The target was a regulatory helix-turn-helix LysR family protein from Actinomycetes.

Target sequence: MTRPSIEQLRIFLAVYRLGSINKAALEIGLSQPTVTAQLRSLEKALGHQLFLRGPRGVRPTAAAEKLADGAGPLVAELEEFLRTAAVEYAG

Starting antibody Fv, numbered sequentially along each chain: VH: EVKLVESGGDLVKPGGSLKLSCAASGFKVRRYRMSWVRQTPDKRLEWVATIYPFGSATYYPDSVKGRFTISRDNAKNTLYLQMSSLKSEDTAMYYCARIMYGDGQTMNYWGQGTTVTVSS VL: DIELTQSPSSLTVTAGEKVTMSCKSSQSLLDDITDNNYLTWYQQKPGQPPKLLIYWADNRYSGVPDRFTGSGSGRDFTLTISSVQAEDLAVYYCQNGYVESPTFGAGTKLELK

In silico complex, binder last:
Amino acid sequence: MTRPSIEQLRIFLAVYRLGSINKAALEIGLSQPTVTAQLRSLEKALGHQLFLRGPRGVRPTAAAEKLADGAGPLVAELEEFLRTAAVEYAG
Amino acid sequence: EVKLVESGGDLVKPGGSLKLSCAASGFKVRRYRMSWVRQTPDKRLEWVATIYPFGSATYYPDSVKGRFTISRDNAKNTLYLQMSSLKSEDTAMYYCARIMYGDGQTMNYWGQGTTVTVSS
Amino acid sequence: DIELTQSPSSLTVTAGEKVTMSCKSSQSLLDDITDNNYLTWYQQKPGQPPKLLIYWADNRYSGVPDRFTGSGSGRDFTLTISSVQAEDLAVYYCQNGYVESPTFGAGTKLELK
Repeated sequence: MTRPSIEQLRIFLAVYRLGSINKAALEIGLSQPTVTAQLRSLEKALGHQLFLRGPRGVRPTAAAEKLADGAGPLVAELEEFLRTAAVEYAG
Repeated sequence: EVKLVESGGDLVKPGGSLKLSCAASGFKVRRYRMSWVRQTPDKRLEWVATIYPFGSATYYPDSVKGRFTISRDNAKNTLYLQMSSLKSEDTAMYYCARIMYGDGQTMNYWGQGTTVTVSS
Repeated sequence: DIELTQSPSSLTVTAGEKVTMSCKSSQSLLDDITDNNYLTWYQQKPGQPPKLLIYWADNRYSGVPDRFTGSGSGRDFTLTISSVQAEDLAVYYCQNGYVESPTFGAGTKLELK
């Protein structure tokens, strides 16, 4: 699906790992409102809620669990490829 | 659909060697952390090896370190456990498992297991 | 190594009863960065491999019935089955995933009268 972006997936995966929009924003280097807006856009594009929001942060839904298990390794592989490509083609 | 099928379990004598296989389908083994976990006759579970994606870092408990080697063949989509210097306490059902994305070493897919018996 | 102590070692109950079992860790499994407790619960029915029930102490894995609830933090964790079904006959294991060397509890065996 081309509507979700890789950047939205990176933001989603950070929120998933850290359990917190605030901590994800700090890790990514974005504002909390930007992270929230990107998550809502991703949820809308996928047609599924990804996090249950509450006073103690966020908890993944079944949809988020499935998305993270599939997309997480793919994003990591892409990032590894890009890291390797930067070394090989540097110059 | 994710599926893991172990094979290669056998009866071996102490000091012997054995190589276990785990054929994977529904995903690429190169992309996931994969583990071997054994279940001894008293039904206790013991982690025995993990291999990481990409750089293929491997980790073992002291009980098997130096005797067991986890590896994978990405072209065959297969995980292996090479066991040597086998002891009676290595007698167990050996499971391969795929580790779930995220922290916590959570194993969300397991094979059916293959039995290794070490007996004189 | 992080040691996990499960209690009781076995339980015998009737269908419909509430069941609670304990997993205690020798070290805290709470990560100060993520605020997650890296404790996993597995169910193993006779003749089957372990099956994931609960991850990060209190997250129910998809497809697991609502009667299963994980709770606790730090060193003390609980698995609760609100109304035991006949199909819940199994051994329940907790697993530490806080460090690179996961360890398992000895299990709690659930039997029905």

All structures and binding outcomes here were computed, not measured.

The first mutant changed heavy-chain glycine 102 to lysine, at a CDR-H3 position with no steady target contact. The mutation greatly weakened predicted binding. No reliable pose emerged; the loop may have needed glycine's small size or backbone freedom.

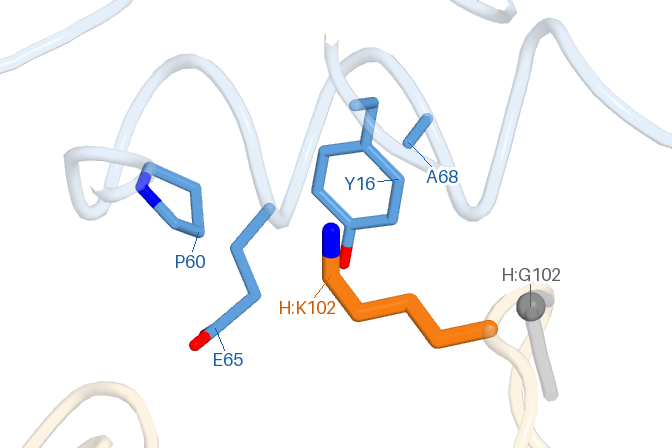
Heavy-chain glycine 102 (gray) to lysine (orange), overlaid on the parent pose with target Tyr16, Pro60, Glu65 and Ala68 (blue). Only one of the repeated predictions is pictured each time, with dashes for its possible hydrogen bonds; only those that persist from model to model count as bonds in the text.

The next mutant changed heavy-chain arginine 30 to lysine, phenylalanine 54 to leucine and arginine 98 to tyrosine. Arg30 (CDR-H1) and Arg98 (CDR-H3) had formed salt bridges with target Glu77 and Asp69, respectively, while Phe54 (CDR-H2) lay against target Ala76, Glu77 and Glu80. Predicted binding fell far below that of the parent sequence. The complex could not be modelled confidently, so lost charge pairing was only a possible cause.

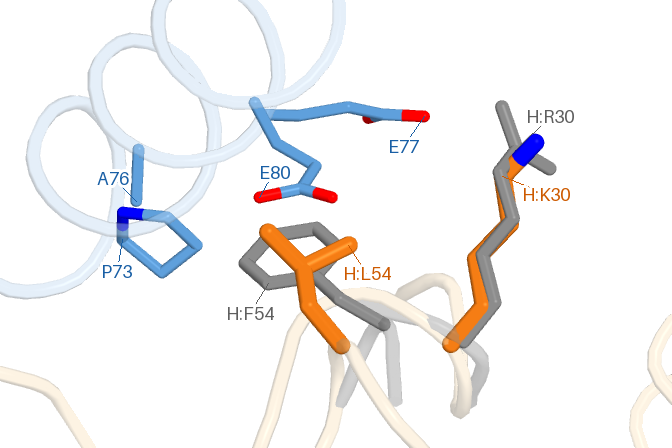
Heavy-chain phenylalanine 54 to leucine and arginine 30 to lysine, overlaid on the parent pose with target Ala76, Glu77 and Glu80.

Heavy-chain arginine 31 to tyrosine came with light-chain aspartate 32 to glycine and arginine 60 to lysine. Arg31 (CDR-H1) had rested against target Leu74 and salt-bridged Glu77; the light-chain pair had only grazed target Lys23 and Glu65, respectively. With these in place, the binder was predicted to underperform the parent sequence badly. Its placement was uncertain, but Arg31, the most engaged of the three, was the likeliest loss.

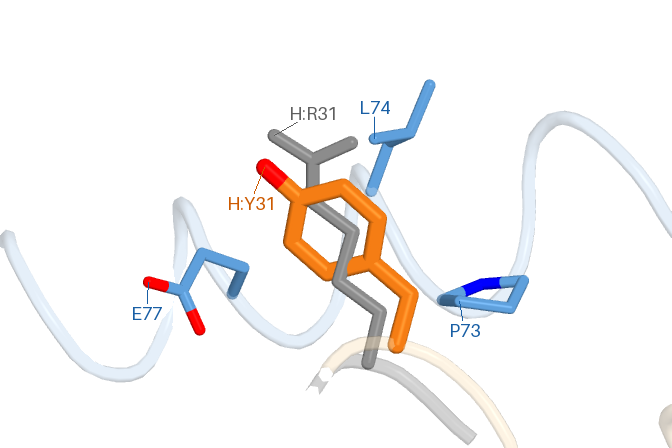
Heavy-chain arginine 31 to tyrosine, with target Pro73, Leu74 and Glu77.

Heavy-chain arginine 31 to glycine and arginine 98 to isoleucine were combined with light-chain tyrosine 55 to phenylalanine. The arginines had paired with target Glu77 and Asp69, and framework Tyr55 had hydrogen-bonded to target Glu65. The combination was computed to be strongly unfavorable. No trustworthy pose resulted, plausibly because each mutation removed a partner for a target carboxylate.

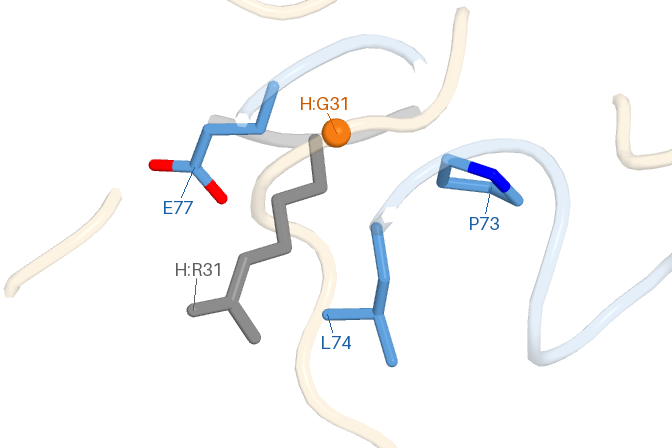
Heavy-chain arginine 31 to glycine, overlaid on the parent pose with target Pro73, Leu74 and Glu77.

Heavy-chain methionine 100 to arginine came with light-chain asparagine 36 to arginine and asparagine 59 to leucine. Met100 (CDR-H3) had leaned on target Glu65, Asn36 (CDR-L1) had hydrogen-bonded to the target Arg17 backbone, and Asn59 (CDR-L2) had brushed target Arg59 and Pro60. The mutations greatly improved predicted binding, and this mutant became the parent sequence.

Heavy-chain Arg100 salt-bridged target Glu65 and hydrogen-bonded to Tyr16. On the light chain, Arg36 bonded to the backbone of target Tyr16 and Arg17, Leu59 settled against target Pro60, and Ser62 lost a hydrogen bond to target Glu65. Pairing an acid, reaching carbonyls near a helix end and covering a proline could each have helped, but none was tested alone.

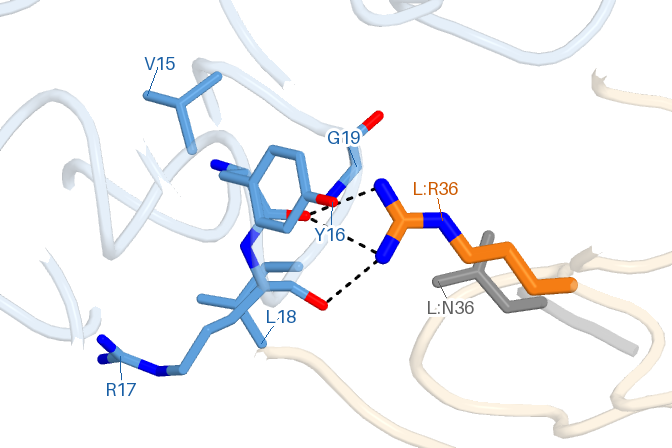
Light-chain asparagine 36 to arginine, with target Val15 through Gly19.

Heavy-chain aspartate 103 to glutamine altered a CDR-H3 residue in faint contact with target Arg17. Predicted binding dropped sharply against the parent sequence. Gln103 gained a hydrogen bond to target Tyr16, but heavy-chain Tyr101 stopped packing there, and light-chain Asp58 lost its salt bridge to target Arg59. The aspartate may have held the loop in shape or complemented the nearby target Arg17.

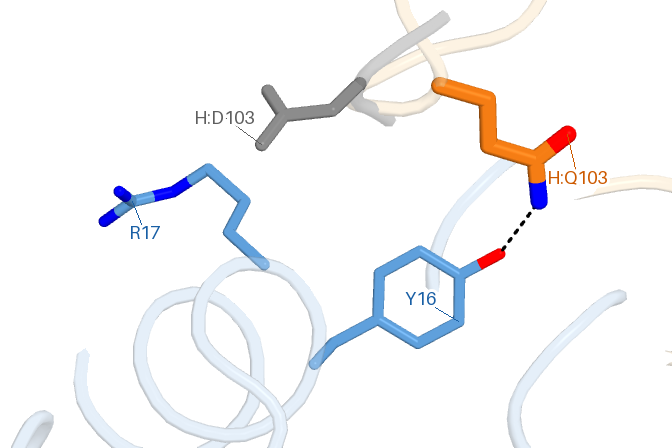
Heavy-chain aspartate 103 to glutamine, with target Tyr16 and Arg17.

Heavy-chain arginine 100 to histidine came with light-chain isoleucine 33 to aspartate and threonine 34 to serine. Arg100 had engaged target Tyr16 and Glu65; in CDR-L1, the Ile33 backbone had bonded to target Lys23, and Thr34 had skimmed target Arg17, Leu18 and Lys23. With these in place, the binder roughly matched the parent sequence in predicted binding. His100 lacked the salt bridge but hydrogen-bonded to target Tyr16 and Asp69. Asp33 lost the backbone bond, while Ser34 packed against target Leu18. Gains and losses may have cancelled, and the parent sequence stayed.

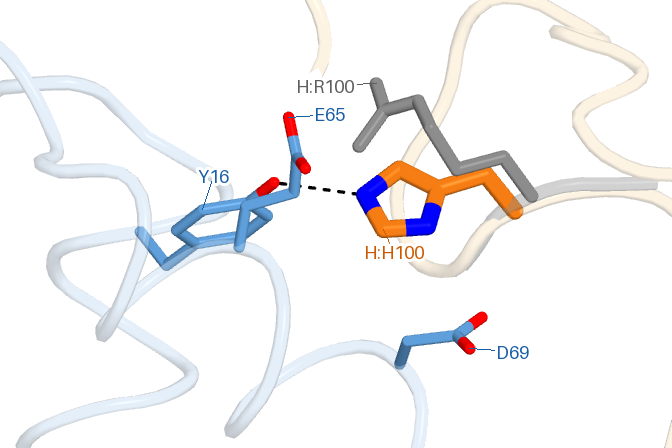
Heavy-chain arginine 100 to histidine, with target Tyr16, Glu65 and Asp69.

Light-chain isoleucine 33 to glutamate was tried alone, at the residue whose backbone bonded to target Lys23. The mutation was predicted to be favorable and entered the parent sequence. Glu33 kept that bond and added none, so the contacts did not explain the gain. Longer-range attraction to the lysine was one possibility.

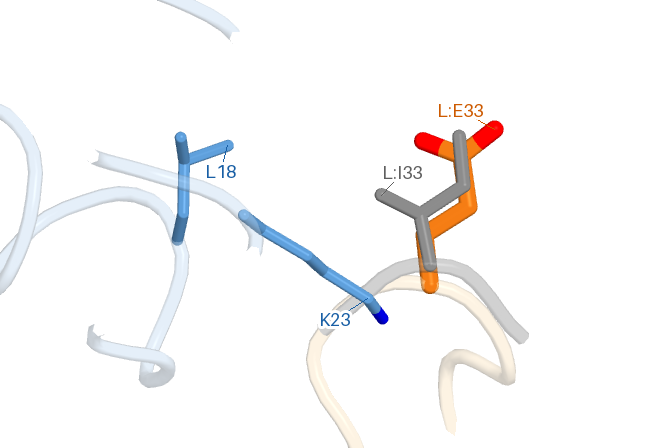
Light-chain isoleucine 33 to glutamate, with target Leu18 and Lys23.

Heavy-chain phenylalanine 54 to leucine and tyrosine 101 to tryptophan accompanied light-chain threonine 34 to serine. Tyr101 (CDR-H3) had nestled among target Leu13, Tyr16, Arg17, Ala68, Gly72 and Pro73, hydrogen-bonding to Arg17. Phe54 had covered target Ala76, Glu77 and Glu80, and Thr34 had grazed target Arg17 and Leu18. The mutations weakened predicted binding. Trp101 lost contact with target Arg17 and Leu54 with target Ala76, suggesting that the original rings fitted better.

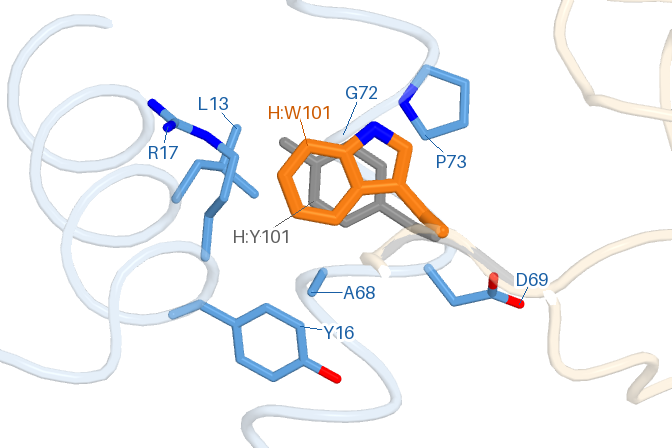
Heavy-chain tyrosine 101 to tryptophan, with target Leu13, Tyr16, Arg17, Ala68 and Pro73.

Heavy-chain serine 56 to glycine, in CDR-H2, came with light-chain threonine 34 to serine and aspartate 35 to asparagine, in CDR-L1. Only Thr34 had touched the target, lightly, at Arg17 and Leu18. Predicted binding went down relative to the parent sequence. Asn35 gained a hydrogen bond to the target Arg56 backbone and the other two stayed peripheral, leaving the decline unexplained.

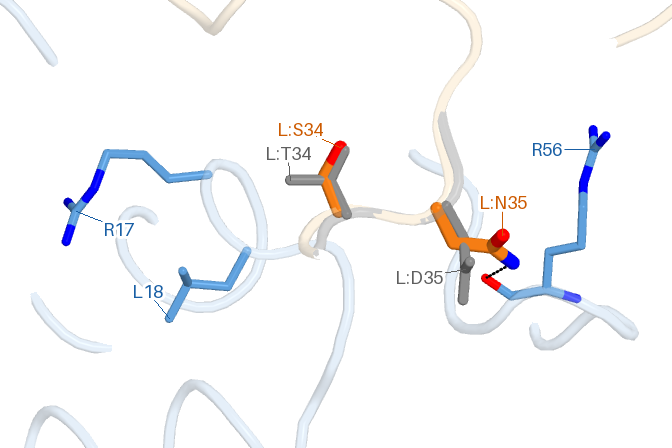
Light-chain threonine 34 to serine and aspartate 35 to asparagine, with target Arg17, Leu18 and Arg56.

Heavy-chain arginine 31 to glutamine was combined with light-chain glutamate 33 to isoleucine and arginine 36 to lysine. In that order, the old residues had contacted target Leu74 and Glu77, Lys23, and the backbone of Tyr16 and Arg17. So mutated, the binder was predicted to fall far short of the parent sequence. No dependable pose was found. Besides undoing the Glu33 gain, the mutant removed two guanidinium groups whose bonding glutamine and lysine may not have reproduced.

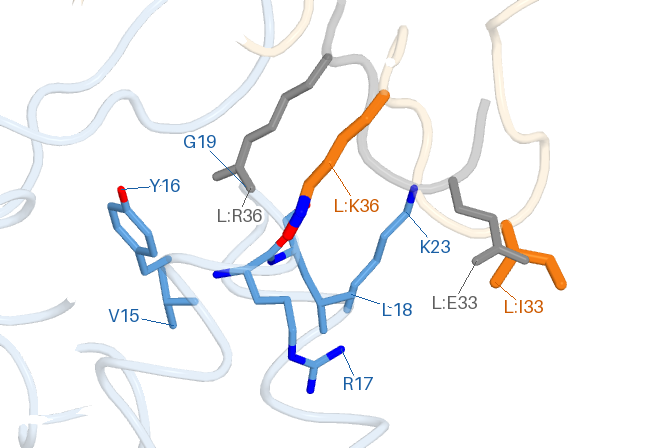
Light-chain arginine 36 to lysine and glutamate 33 to isoleucine, with target Tyr16, Arg17 and Lys23.

Heavy-chain tyrosine 32 to arginine and tyrosine 101 to phenylalanine came with light-chain leucine 59 to phenylalanine. Tyr32 (CDR-H1) had touched target Pro73 and bonded to the Asp69 backbone, Tyr101 had bonded to target Arg17 and Asp69, and Leu59 had covered target Arg59 and Pro60. The set was computed to be highly unfavorable. Arg32 added a salt bridge to target Asp69, but Phe101 and heavy-chain Asn108 lost their bonds to it. Phe101 also left target Tyr16 and Arg17, while Phe59 kept its packing. Crowding at the aspartate or the missing Tyr101 hydroxyl may have unseated CDR-H3.

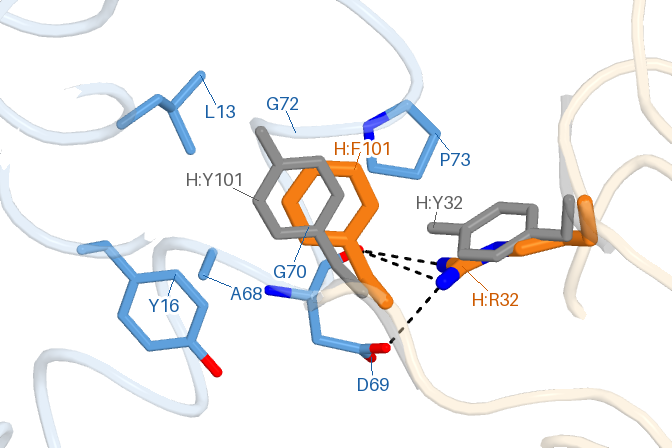
Heavy-chain tyrosine 101 to phenylalanine and tyrosine 32 to arginine, with target Tyr16, Asp69 and Pro73.

Heavy-chain tyrosine 32 to tryptophan accompanied light-chain glutamate 33 to glutamine and tyrosine 55 to leucine. Tyr32 had contacted target Asp69 and Pro73, Glu33 target Lys23, and Tyr55 target Glu65. The mutations greatly weakened predicted binding. Gln33 kept its backbone bond, but Trp32 packed without hydrogen-bonding and Leu55 scarcely reached the target. Heavy-chain Tyr101 also lost its backbone bond to target Asp69, suggesting that one or both replaced tyrosines had helped position CDR-H3.

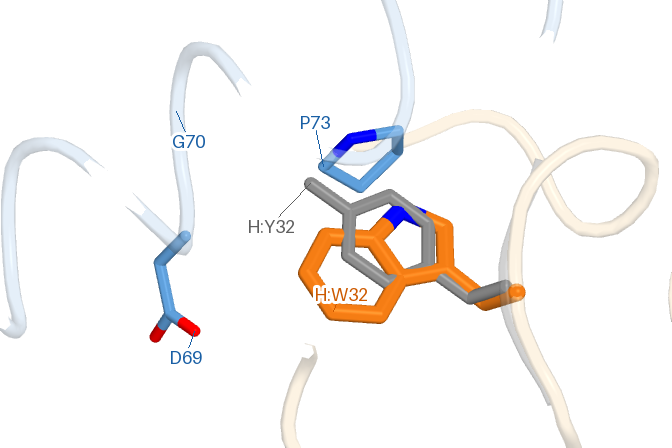
Heavy-chain tyrosine 32 to tryptophan, with target Asp69, Gly70 and Pro73.

Heavy-chain arginine 98 to lysine and asparagine 108 to phenylalanine came with light-chain glutamate 33 to tyrosine. Both CDR-H3 residues had held target Asp69, and the Glu33 backbone had bonded to target Lys23. Predicted binding was far down on the parent sequence. The pose was unresolved, though disrupted polar contacts around the aspartate were a reasonable suspect.

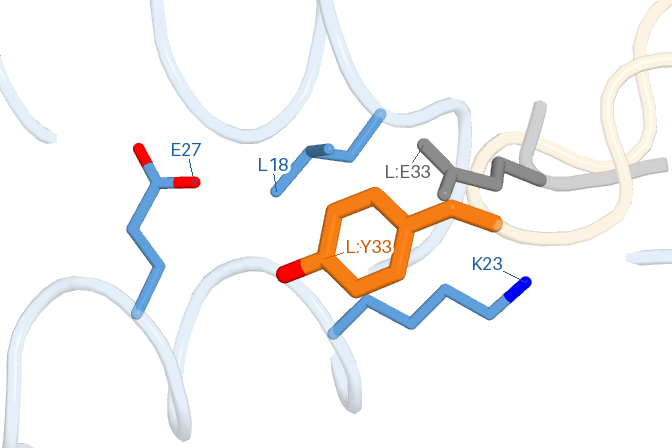
Light-chain glutamate 33 to tyrosine, with target Leu18, Lys23 and Glu27.

Heavy-chain glycine 55 to serine (CDR-H2) was combined with light-chain aspartate 35 to asparagine (CDR-L1) and tyrosine 98 to leucine (CDR-L3). None had contacted the target steadily. With these in place, the binder was predicted to outperform the parent sequence, and all three were kept. Only Asn35 engaged, packing against target Arg56 and bonding to its backbone. That bond had also appeared in a losing mutant, so the added packing or indirect effects of the accompanying mutations may have made the difference.

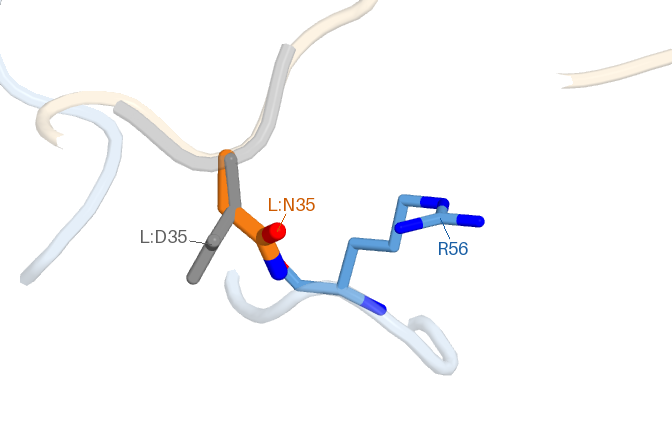
Light-chain aspartate 35 to asparagine, with target Arg56.

This was the best design overall, with a confidently modelled interface and far better predicted binding than the start. It carried heavy-chain Ser55 and Arg100 and light-chain Glu33, Asn35, Arg36, Leu59 and Leu98.

Final sequence: VH: EVKLVESGGDLVKPGGSLKLSCAASGFKVRRYRMSWVRQTPDKRLEWVATIYPFSSATYYPDSVKGRFTISRDNAKNTLYLQMSSLKSEDTAMYYCARIRYGDGQTMNYWGQGTTVTVSS VL: DIELTQSPSSLTVTAGEKVTMSCKSSQSLLDDETNRNYLTWYQQKPGQPPKLLIYWADLRYSGVPDRFTGSGSGRDFTLTISSVQAEDLAVYYCQNGLVESPTFGAGTKLELK

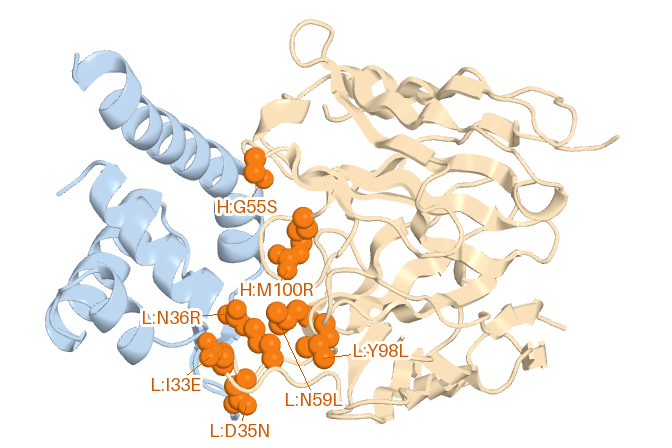
The final complex, with the target pale blue, the binder pale orange and side chains that differ from the start as orange spheres.

The predictions favored positive charges and hydrogen-bond donors along the target's acidic helix: heavy-chain Arg30 and Arg31 at target Glu77, Arg98 and Asn108 at target Asp69, and Arg100 at target Glu65, with histidine tolerated at position 100 in one combination. They also favored keeping the aromatic residues heavy-chain Tyr32, Phe54 and Tyr101 and light-chain Tyr55. Elsewhere on the light chain, they preferred Glu33 near target Lys23, Arg36 donating to the backbone of target Tyr16 and Arg17, and nonpolar Leu59 over target Pro60.

They disfavored lysine at heavy-chain 102, glutamine at heavy-chain 103, and mutants that replaced the original interface arginines or those aromatics. Most of these preferences came from grouped mutations, so they were firmer for the combinations than for any single residue.